User: A methionine lies among the arginines and lysines on one helix of my target, ubiquitin-conjugating enzyme E2-17 kDa isoform X3. I have a 69-residue minibinder for that site.

Target: MSTPARRRLMRDFKRLQEDPPTGVSGAPTDNNIMIWNAVIFGPHDTPFEDGTFKLTIEFTEEYPNKPPTVRFVSKMFHPNVYADGGICLDILQNRWSPTYDVSAILTSIQHLIYRSSITSLIIIIP

Starting binder: DEEEEEDEELIEELRELKRRLRRRYRRAMRRLARAKSGSAEGRALAAEARSLRRQIITIENFLEELMQQ

Co-folded model of the target and the binder:
Amino acid sequence: MSTPARRRLMRDFKRLQEDPPTGVSGAPTDNNIMIWNAVIFGPHDTPFEDGTFKLTIEFTEEYPNKPPTVRFVSKMFHPNVYADGGICLDILQNRWSPTYDVSAILTSIQHLIYRSSITSLIIIIP
Amino acid sequence: DEEEEEDEELIEELRELKRRLRRRYRRAMRRLARAKSGSAEGRALAAEARSLRRQIITIENFLEELMQQ
Repeated sequence: MSTPARRRLMRDFKRLQEDPPTGVSGAPTDNNIMIWNAVIFGPHDTPFEDGTFKLTIEFTEEYPNKPPTVRFVSKMFHPNVYADGGICLDILQNRWSPTYDVSAILTSIQHLIYRSSITSLIIIIP
Repeated sequence: DEEEEEDEELIEELRELKRRLRRRYRRAMRRLARAKSGSAEGRALAAEARSLRRQIITIENFLEELMQQ
């Protein structure tokens, strides 16, 4: 049975495919629309240009009224990334707005790891 | 009526997206058929094709879900 959250996520998916932000991609898993896999590519003209940052996004039926849970799968050392892959980002917590979609979430995370002061020490362990 | 109209619009949008993804899938498969066995290009094309196939299946399952309500 379809729900408002599932309908919204498929609209987010369509928007992401039609107007993808540079350097991000994401899609629902094939067995659960409420769980997504996403990738953020390293920023141009940085030491991380060839890097890929894999993450999972878990939604609840309260999306978009409440934010999803986002976690990096790739291991990394970054001031705003916890040991379990969790992300310290205000729009995923107290600054969430229902107007944000998956594209906005991925773009915000991309900017977080792109900023030179925040990305000064990023270590990706294969 | 409003929910029904919104669902009909979403169905049409997803059918269009599915058509685009199918075109990309066929293009990737044609290029894969021409790629050298074991090459980096071939592996990338195969990964792209698998990803596109999963996305198409996701859309199909969701469309079936909407149309059976």

How do the two fit together?

Expert: Every structure and binding outcome here is a computational estimate, and none has been measured. That methionine, target M10, forms a nonpolar patch with F13, P28 and I33, bordered by R6, R7, R11, K14 and E18. The binder's first helix runs along the charged border, while its second covers the patch and reaches the target's N-terminus.

User: Does L to F at position 10 strengthen or weaken the complex?

Expert: It is predicted to weaken it greatly. On the binder's first helix, L10 rests against target R7 and R11. The phenylalanine trades R7 for M10, and other contacts disappear, including the hydrogen bond from binder E65 to target S2. The rigid ring may unsettle the wider fit.

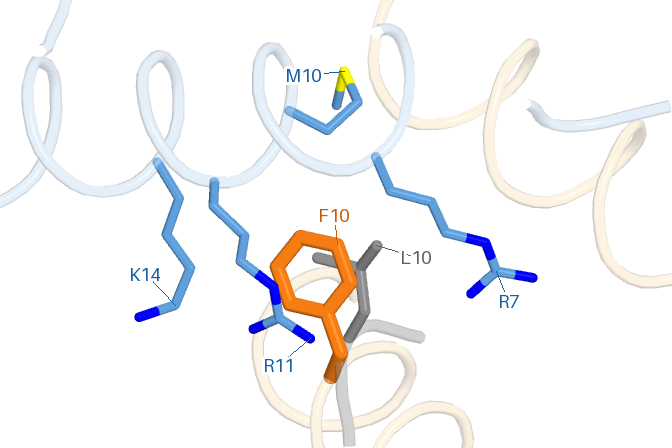
L to F at position 10, with the old side chain gray, the new one orange, and target R7, M10, R11 and K14 blue. Dashes in these pictures mark polar contacts in a single prediction; the text counts only contacts that most of the models share.

User: Next come R to K at position 54, F to Y at 62 and E to N at 65. Should I worry about binding?

Expert: Yes, it is predicted to get much worse. Originally, these second-helix residues reach target D30, the M10 patch and the N-terminus, respectively. The variant cannot be placed reliably on the target, so its contacts are unknown and no single swap takes the blame.

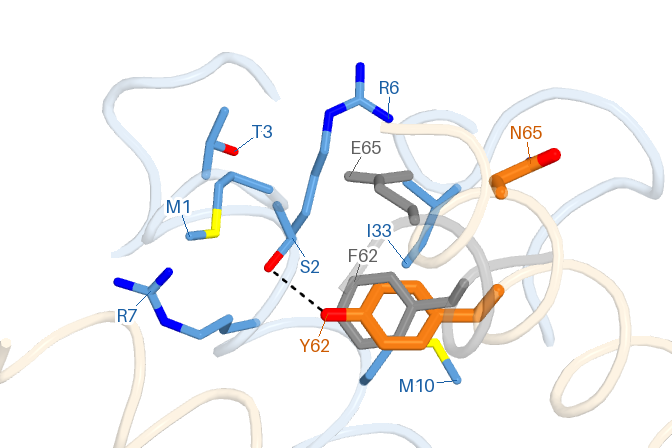
F to Y at position 62 and E to N at 65, with target S2, R6, R7, M10 and I33.

User: Is binding enhanced by E to N at position 13?

Expert: No, predicted binding is sharply diminished. Both side chains lie against target K14, so the contacts don't explain the drop. Losing a negative charge beside that lysine may contribute.

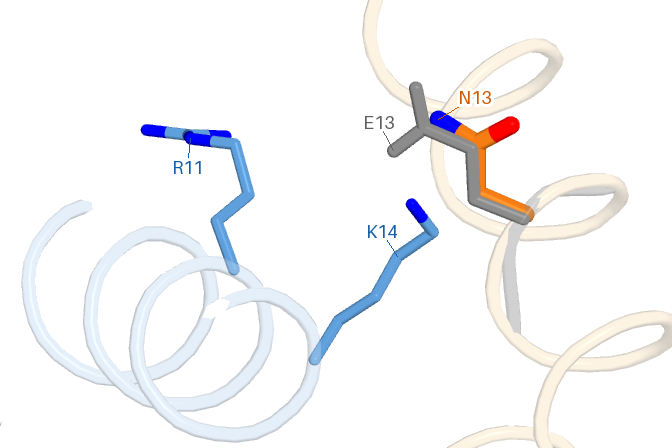
E to N at position 13, beside target R11 and K14.

User: Would L to D at position 10, E to D at 13 and E to T at 65 strengthen the grip?

Expert: No, the modelled grip weakens, and the binder sits differently. Both aspartates form salt bridges with target K14, but binder D13 also approaches the like-charged target E18. Position 65 leaves target M1, S2 and R6 for I33 and the backbone of D30. New salt bridges evidently need not mean a better interface.

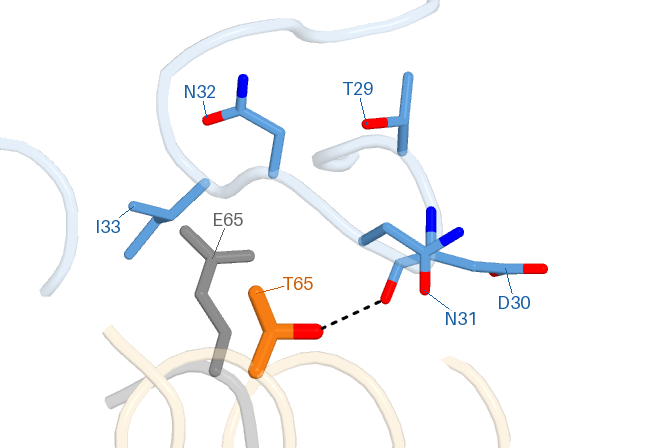
E to T at position 65 near target D30 and I33, with the old binder laid onto the new pose.

User: Do L to W at position 10, E to Q at 13 and R to Q at 54 strengthen or weaken the complex?

Expert: They weaken it severely in the prediction. The original residues meet target R7, R11, K14 and D30, but no trustworthy arrangement emerges for the variant. Added bulk and lost charges could both matter.

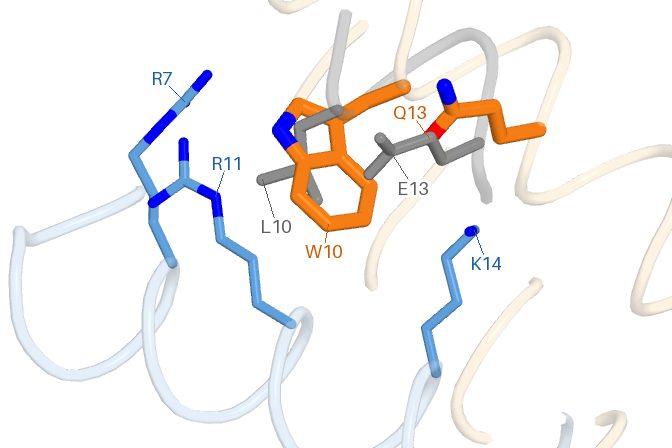
L to W at position 10 and E to Q at 13, with target R7, R11 and K14.

User: Should I worry about E to R at position 6, L to F at 10 and T to A at 58?

Expert: Yes, binding is expected to fall steeply. Binder position 6 loses a backbone hydrogen bond with target R11, A58 gives up the threonine's packing against target M10 and P28, and binder E65 loses its hydrogen bonds to target S2. F10 touches target R7, M10 and R11, but that swap already fares badly alone, so the cost of the other two is unclear.

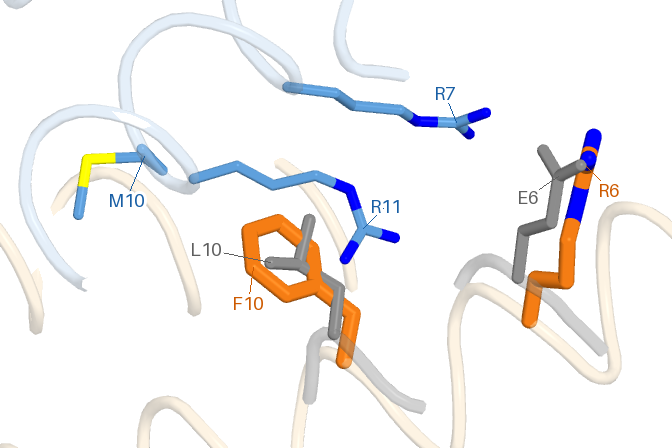
L to F at position 10 and E to R at 6, with target R7, M10 and R11.

User: Is binding enhanced by L to M at position 21?

Expert: No, it is essentially unaltered in the prediction. On the first helix, L21 only grazes target Q17, whereas methionine settles against both F13 and Q17. Extra contact at this edge seems to add little.

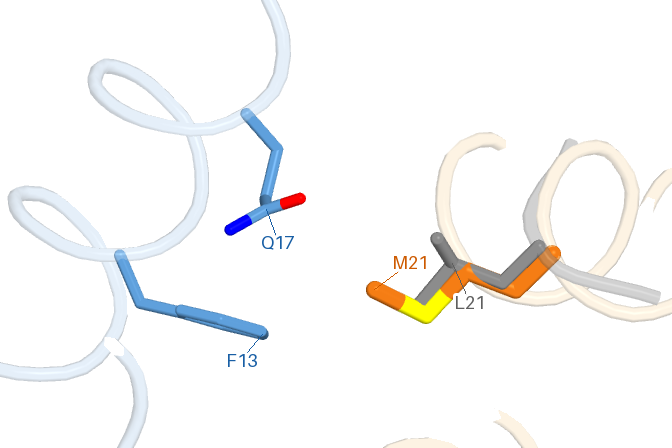
L to M at position 21, near target F13 and Q17.

User: Would E to D at position 65 strengthen the grip?

Expert: No, it weakens the predicted grip. The glutamate hydrogen-bonds to target S2 and pairs with R6, while aspartate merely brushes M1. The charge is the same, so the likely problem is a side chain one carbon too short.

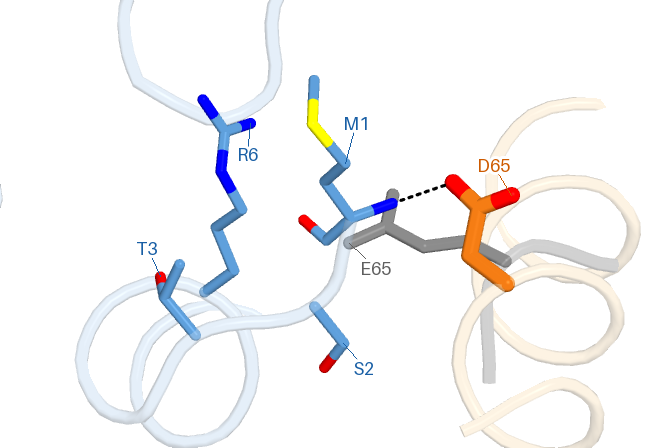
E to D at position 65, with target M1, S2 and R6.

User: Does L to I at position 21 strengthen or weaken the complex?

Expert: It does neither, as modelled. A faint touch on target Q17 gives way to no lasting contact, again suggesting that this position contributes little.

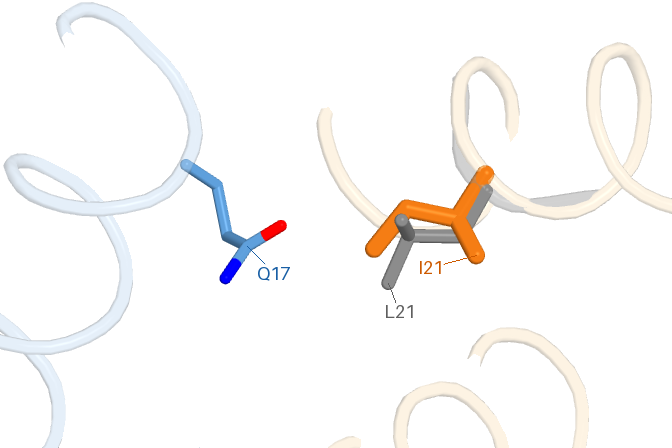
L to I at position 21, near target Q17.

User: Should I be concerned about L to V at position 10, R to Q at 20 and E to S at 65?

Expert: Yes, binding is predicted to worsen drastically. The swaps shorten the side chain facing target R7 and R11 and remove the charges that pair with target E18 and R6. The variant has no dependable placement, and these effects can't be separated.

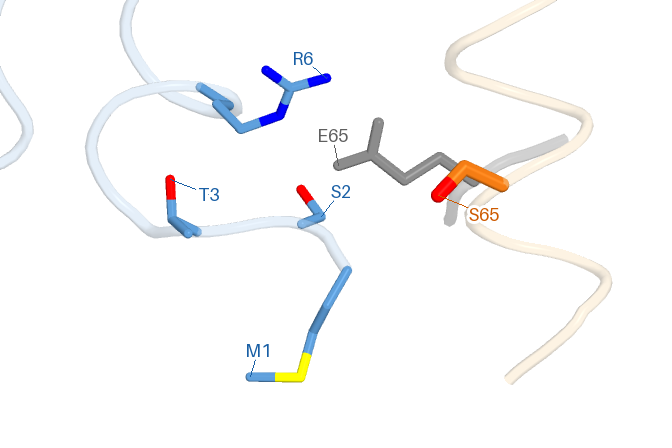
E to S at position 65 near target M1, S2 and R6, with the variant laid onto the earlier design's pose.

User: Is binding enhanced by T to V at position 58?

Expert: Yes, predicted binding is enhanced. Valine keeps the threonine's contacts with target M10 and P28 and adds D30, although binder Q55 loses target A27. Replacing a hydroxyl with a methyl preserves the branched shape and probably suits the nonpolar patch better. This is the first swap carried forward into the best design so far.

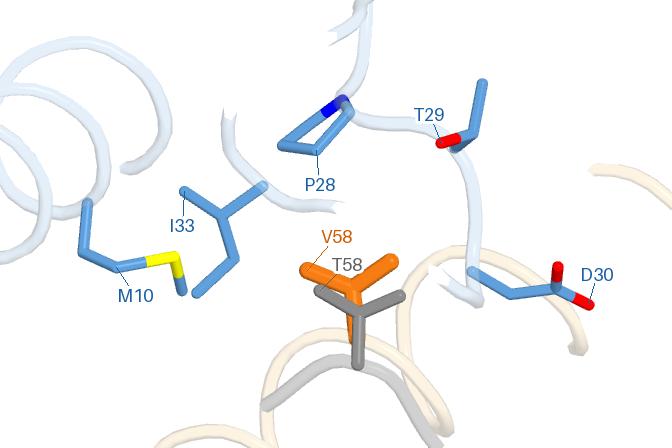
T to V at position 58, with target M10, P28 and D30.

User: On that design, would L to Q at position 17 strengthen the grip?

Expert: No, the computed grip is far weaker. The leucine spans target F13, K14 and Q17, while glutamine keeps only K14. Binder E65 also lets go of target S2, and new contacts elsewhere don't compensate. A polar amide is probably a poor partner for the ring of target F13.

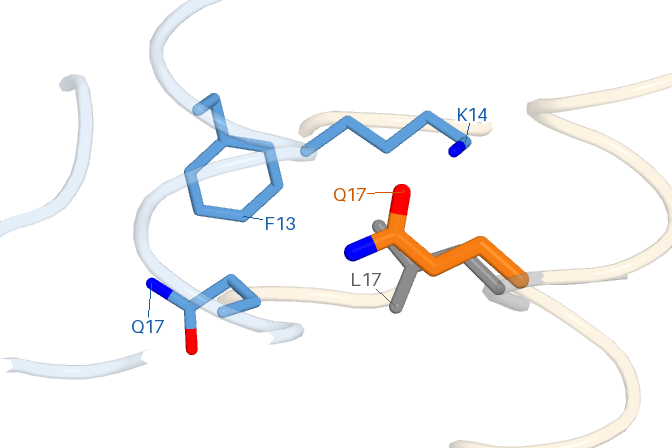
L to Q at position 17, with target F13, K14 and Q17.

User: Does F to M at position 62 strengthen or weaken the complex?

Expert: It is predicted to strengthen it. Phenylalanine touches target R6, R7, M10 and I33, whereas methionine lies against M10 and F13. Nearby packing shifts too: target M10 gains binder L10 and loses L14 and V58. A flexible nonpolar chain may fit the patch better than a rigid ring. M62 joins V58 in the best design so far.

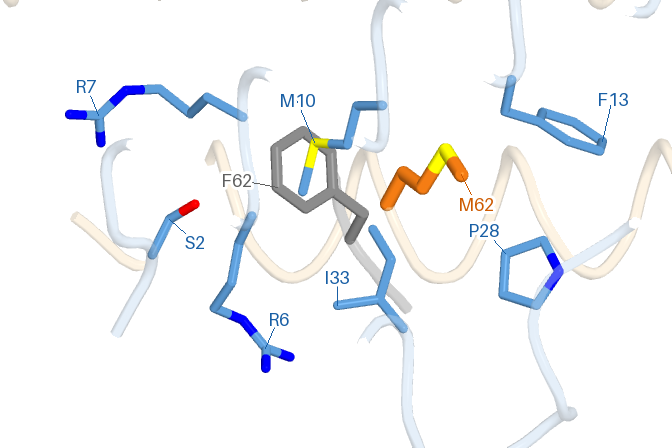
F to M at position 62, with target R6, R7, M10, F13 and I33.

User: Should I worry about R to E at position 20, E to D at 65 and L to V at 66?

Expert: Yes, expect much poorer binding. Reversing the charge at position 20 removes the salt bridge to target E18, and V66 keeps target M10 but loses R7. Binder D65 still pairs with target R6, though its hydrogen bond moves from S2 to the M1 backbone. That swap is unfavorable alone in an earlier round, but all three may contribute.

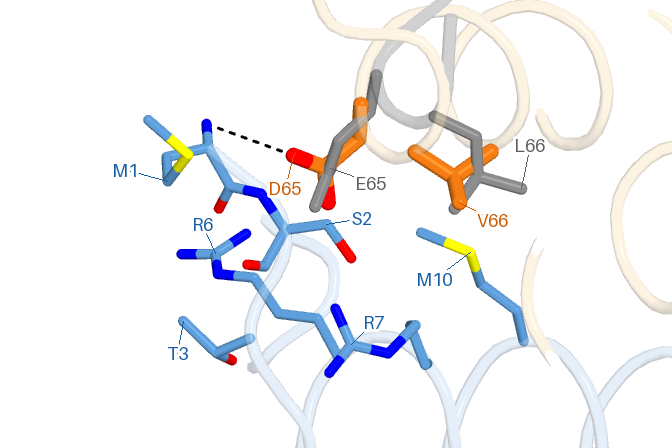
E to D at position 65 and L to V at 66, with target M1, S2, R6, R7 and M10.

User: Is binding enhanced by I to E at position 59, M to Y at 62 and E to I at 65?

Expert: No, it is greatly diminished in the prediction, and the binder's placement is too uncertain to read contacts from. Plausible causes include a charge beside target F13, a bulky ring over M10 and the loss of a polar partner for S2 and R6.

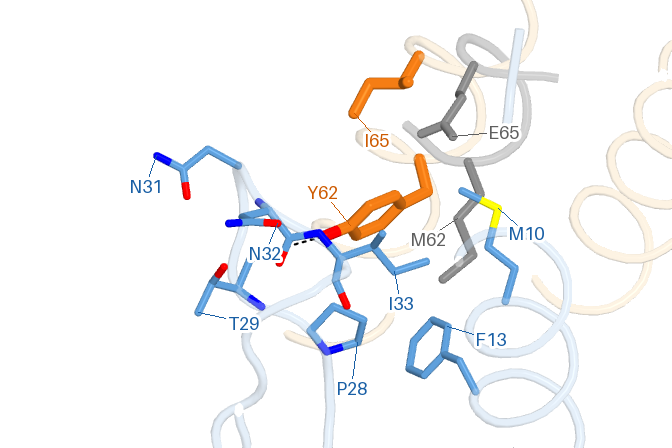
M to Y at position 62 and E to I at 65, with target M10, F13, P28 and I33.

User: Would R to K at position 43 strengthen the grip?

Expert: No, predicted binding stays roughly where it is. This second-helix position keeps its charge and makes no stable contact with the target either way.

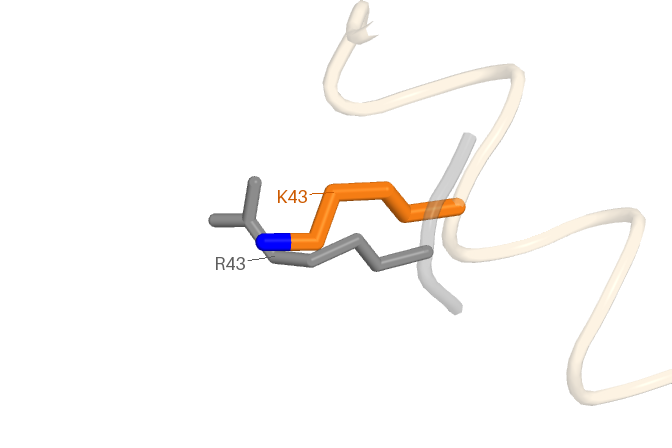
R to K at position 43, with no target residue close enough to draw.

User: Does A to R at position 47 strengthen or weaken the complex?

Expert: Neither, according to the prediction. The alanine sits away from the interface, and even the long arginine finds no steady partner on the target. The best design so far is unchanged.

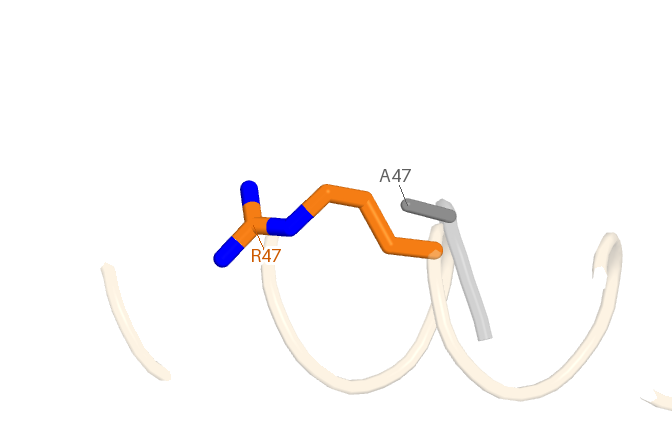
A to R at position 47, with no target residue near enough to show.

User: Should I worry about combining D to N at position 7, A to R at 47 and Q to A at 55?

Expert: No, together they are predicted to enhance binding, though the contacts don't show why. Binder N7 lacks the aspartate's salt bridge to target R7, A55 only skims target F13 and Q17 where glutamine packs against them, and R47 still has no partner. Since the swap at 47 is neutral alone, the gain probably involves one or both of the others. All three are carried forward.

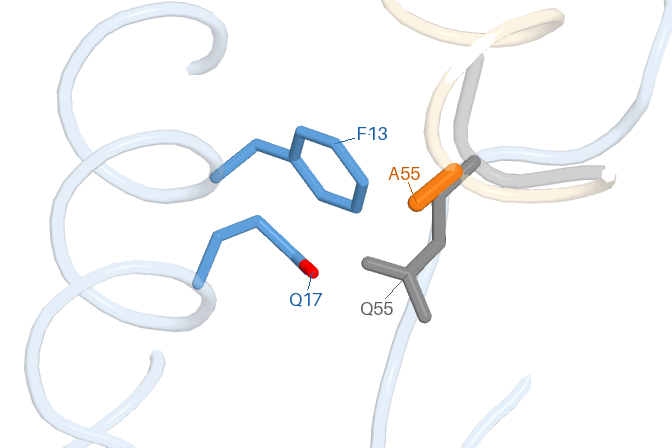
Q to A at position 55, beside target F13 and Q17.

User: Is binding enhanced by I to S at position 59?

Expert: No, modelled binding is essentially unaltered. Serine hardly reaches target F13, which isoleucine rests against, but binder M62 gains contact with target P28, perhaps offsetting the loss. I59 stays.

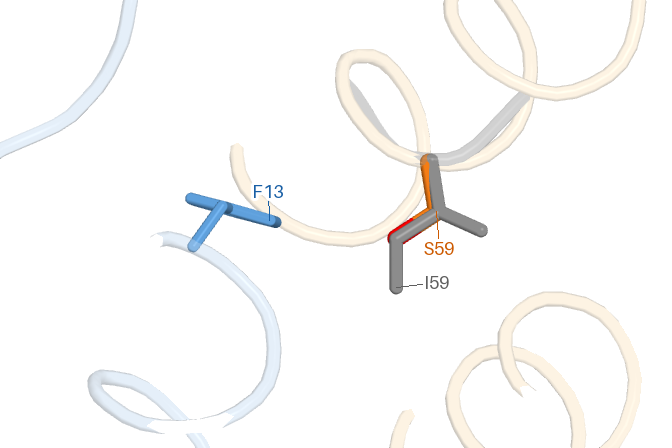
I to S at position 59, beside target F13.

User: Which design is best overall?

Expert: The one combining D to N at position 7, A to R at 47, Q to A at 55, T to V at 58 and F to M at 62. It is predicted to bind far better than the starting binder, and its interface is modelled with confidence.

Final binder: DEEEEENEELIEELRELKRRLRRRYRRAMRRLARAKSGSAEGRALAREARSLRRAIIVIENMLEELMQQ

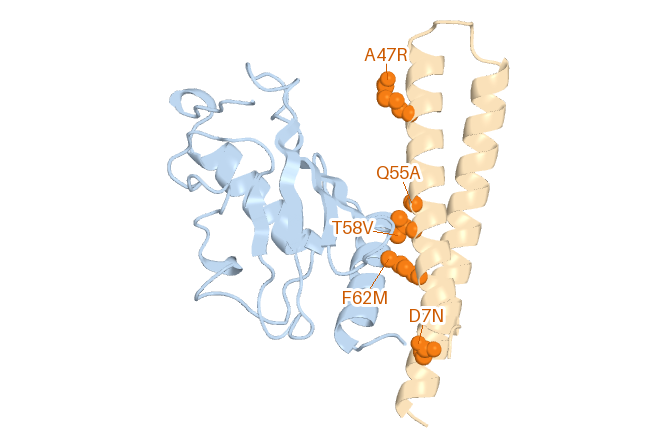
The whole final complex, with the target pale blue, the binder pale orange and the side chains that differ from the start as orange spheres.

User: What does this target want from a binder?

Expert: The predictions favor nonpolar, nonaromatic side chains over the patch around target M10 and F13. The clearest evidence is for compact V58 and flexible M62, each an improvement on its own. Binder L10, L14 and L66 also cover target M10, while L17 lies along target K14 and Q17.

Around that core, they favor keeping long charged side chains: binder E65 at target S2 and R6, and binder E13 beside target K14. Binder E3 and R20 form salt bridges with target R7 and E18, respectively, though neither is tested alone. Positions 21, 43, 47 and 59 tolerate the single swaps tried.

The swaps predicted to hurt on their own are the ones to avoid first: phenylalanine at 10, asparagine at 13, glutamine at 17 and the shorter aspartate at 65.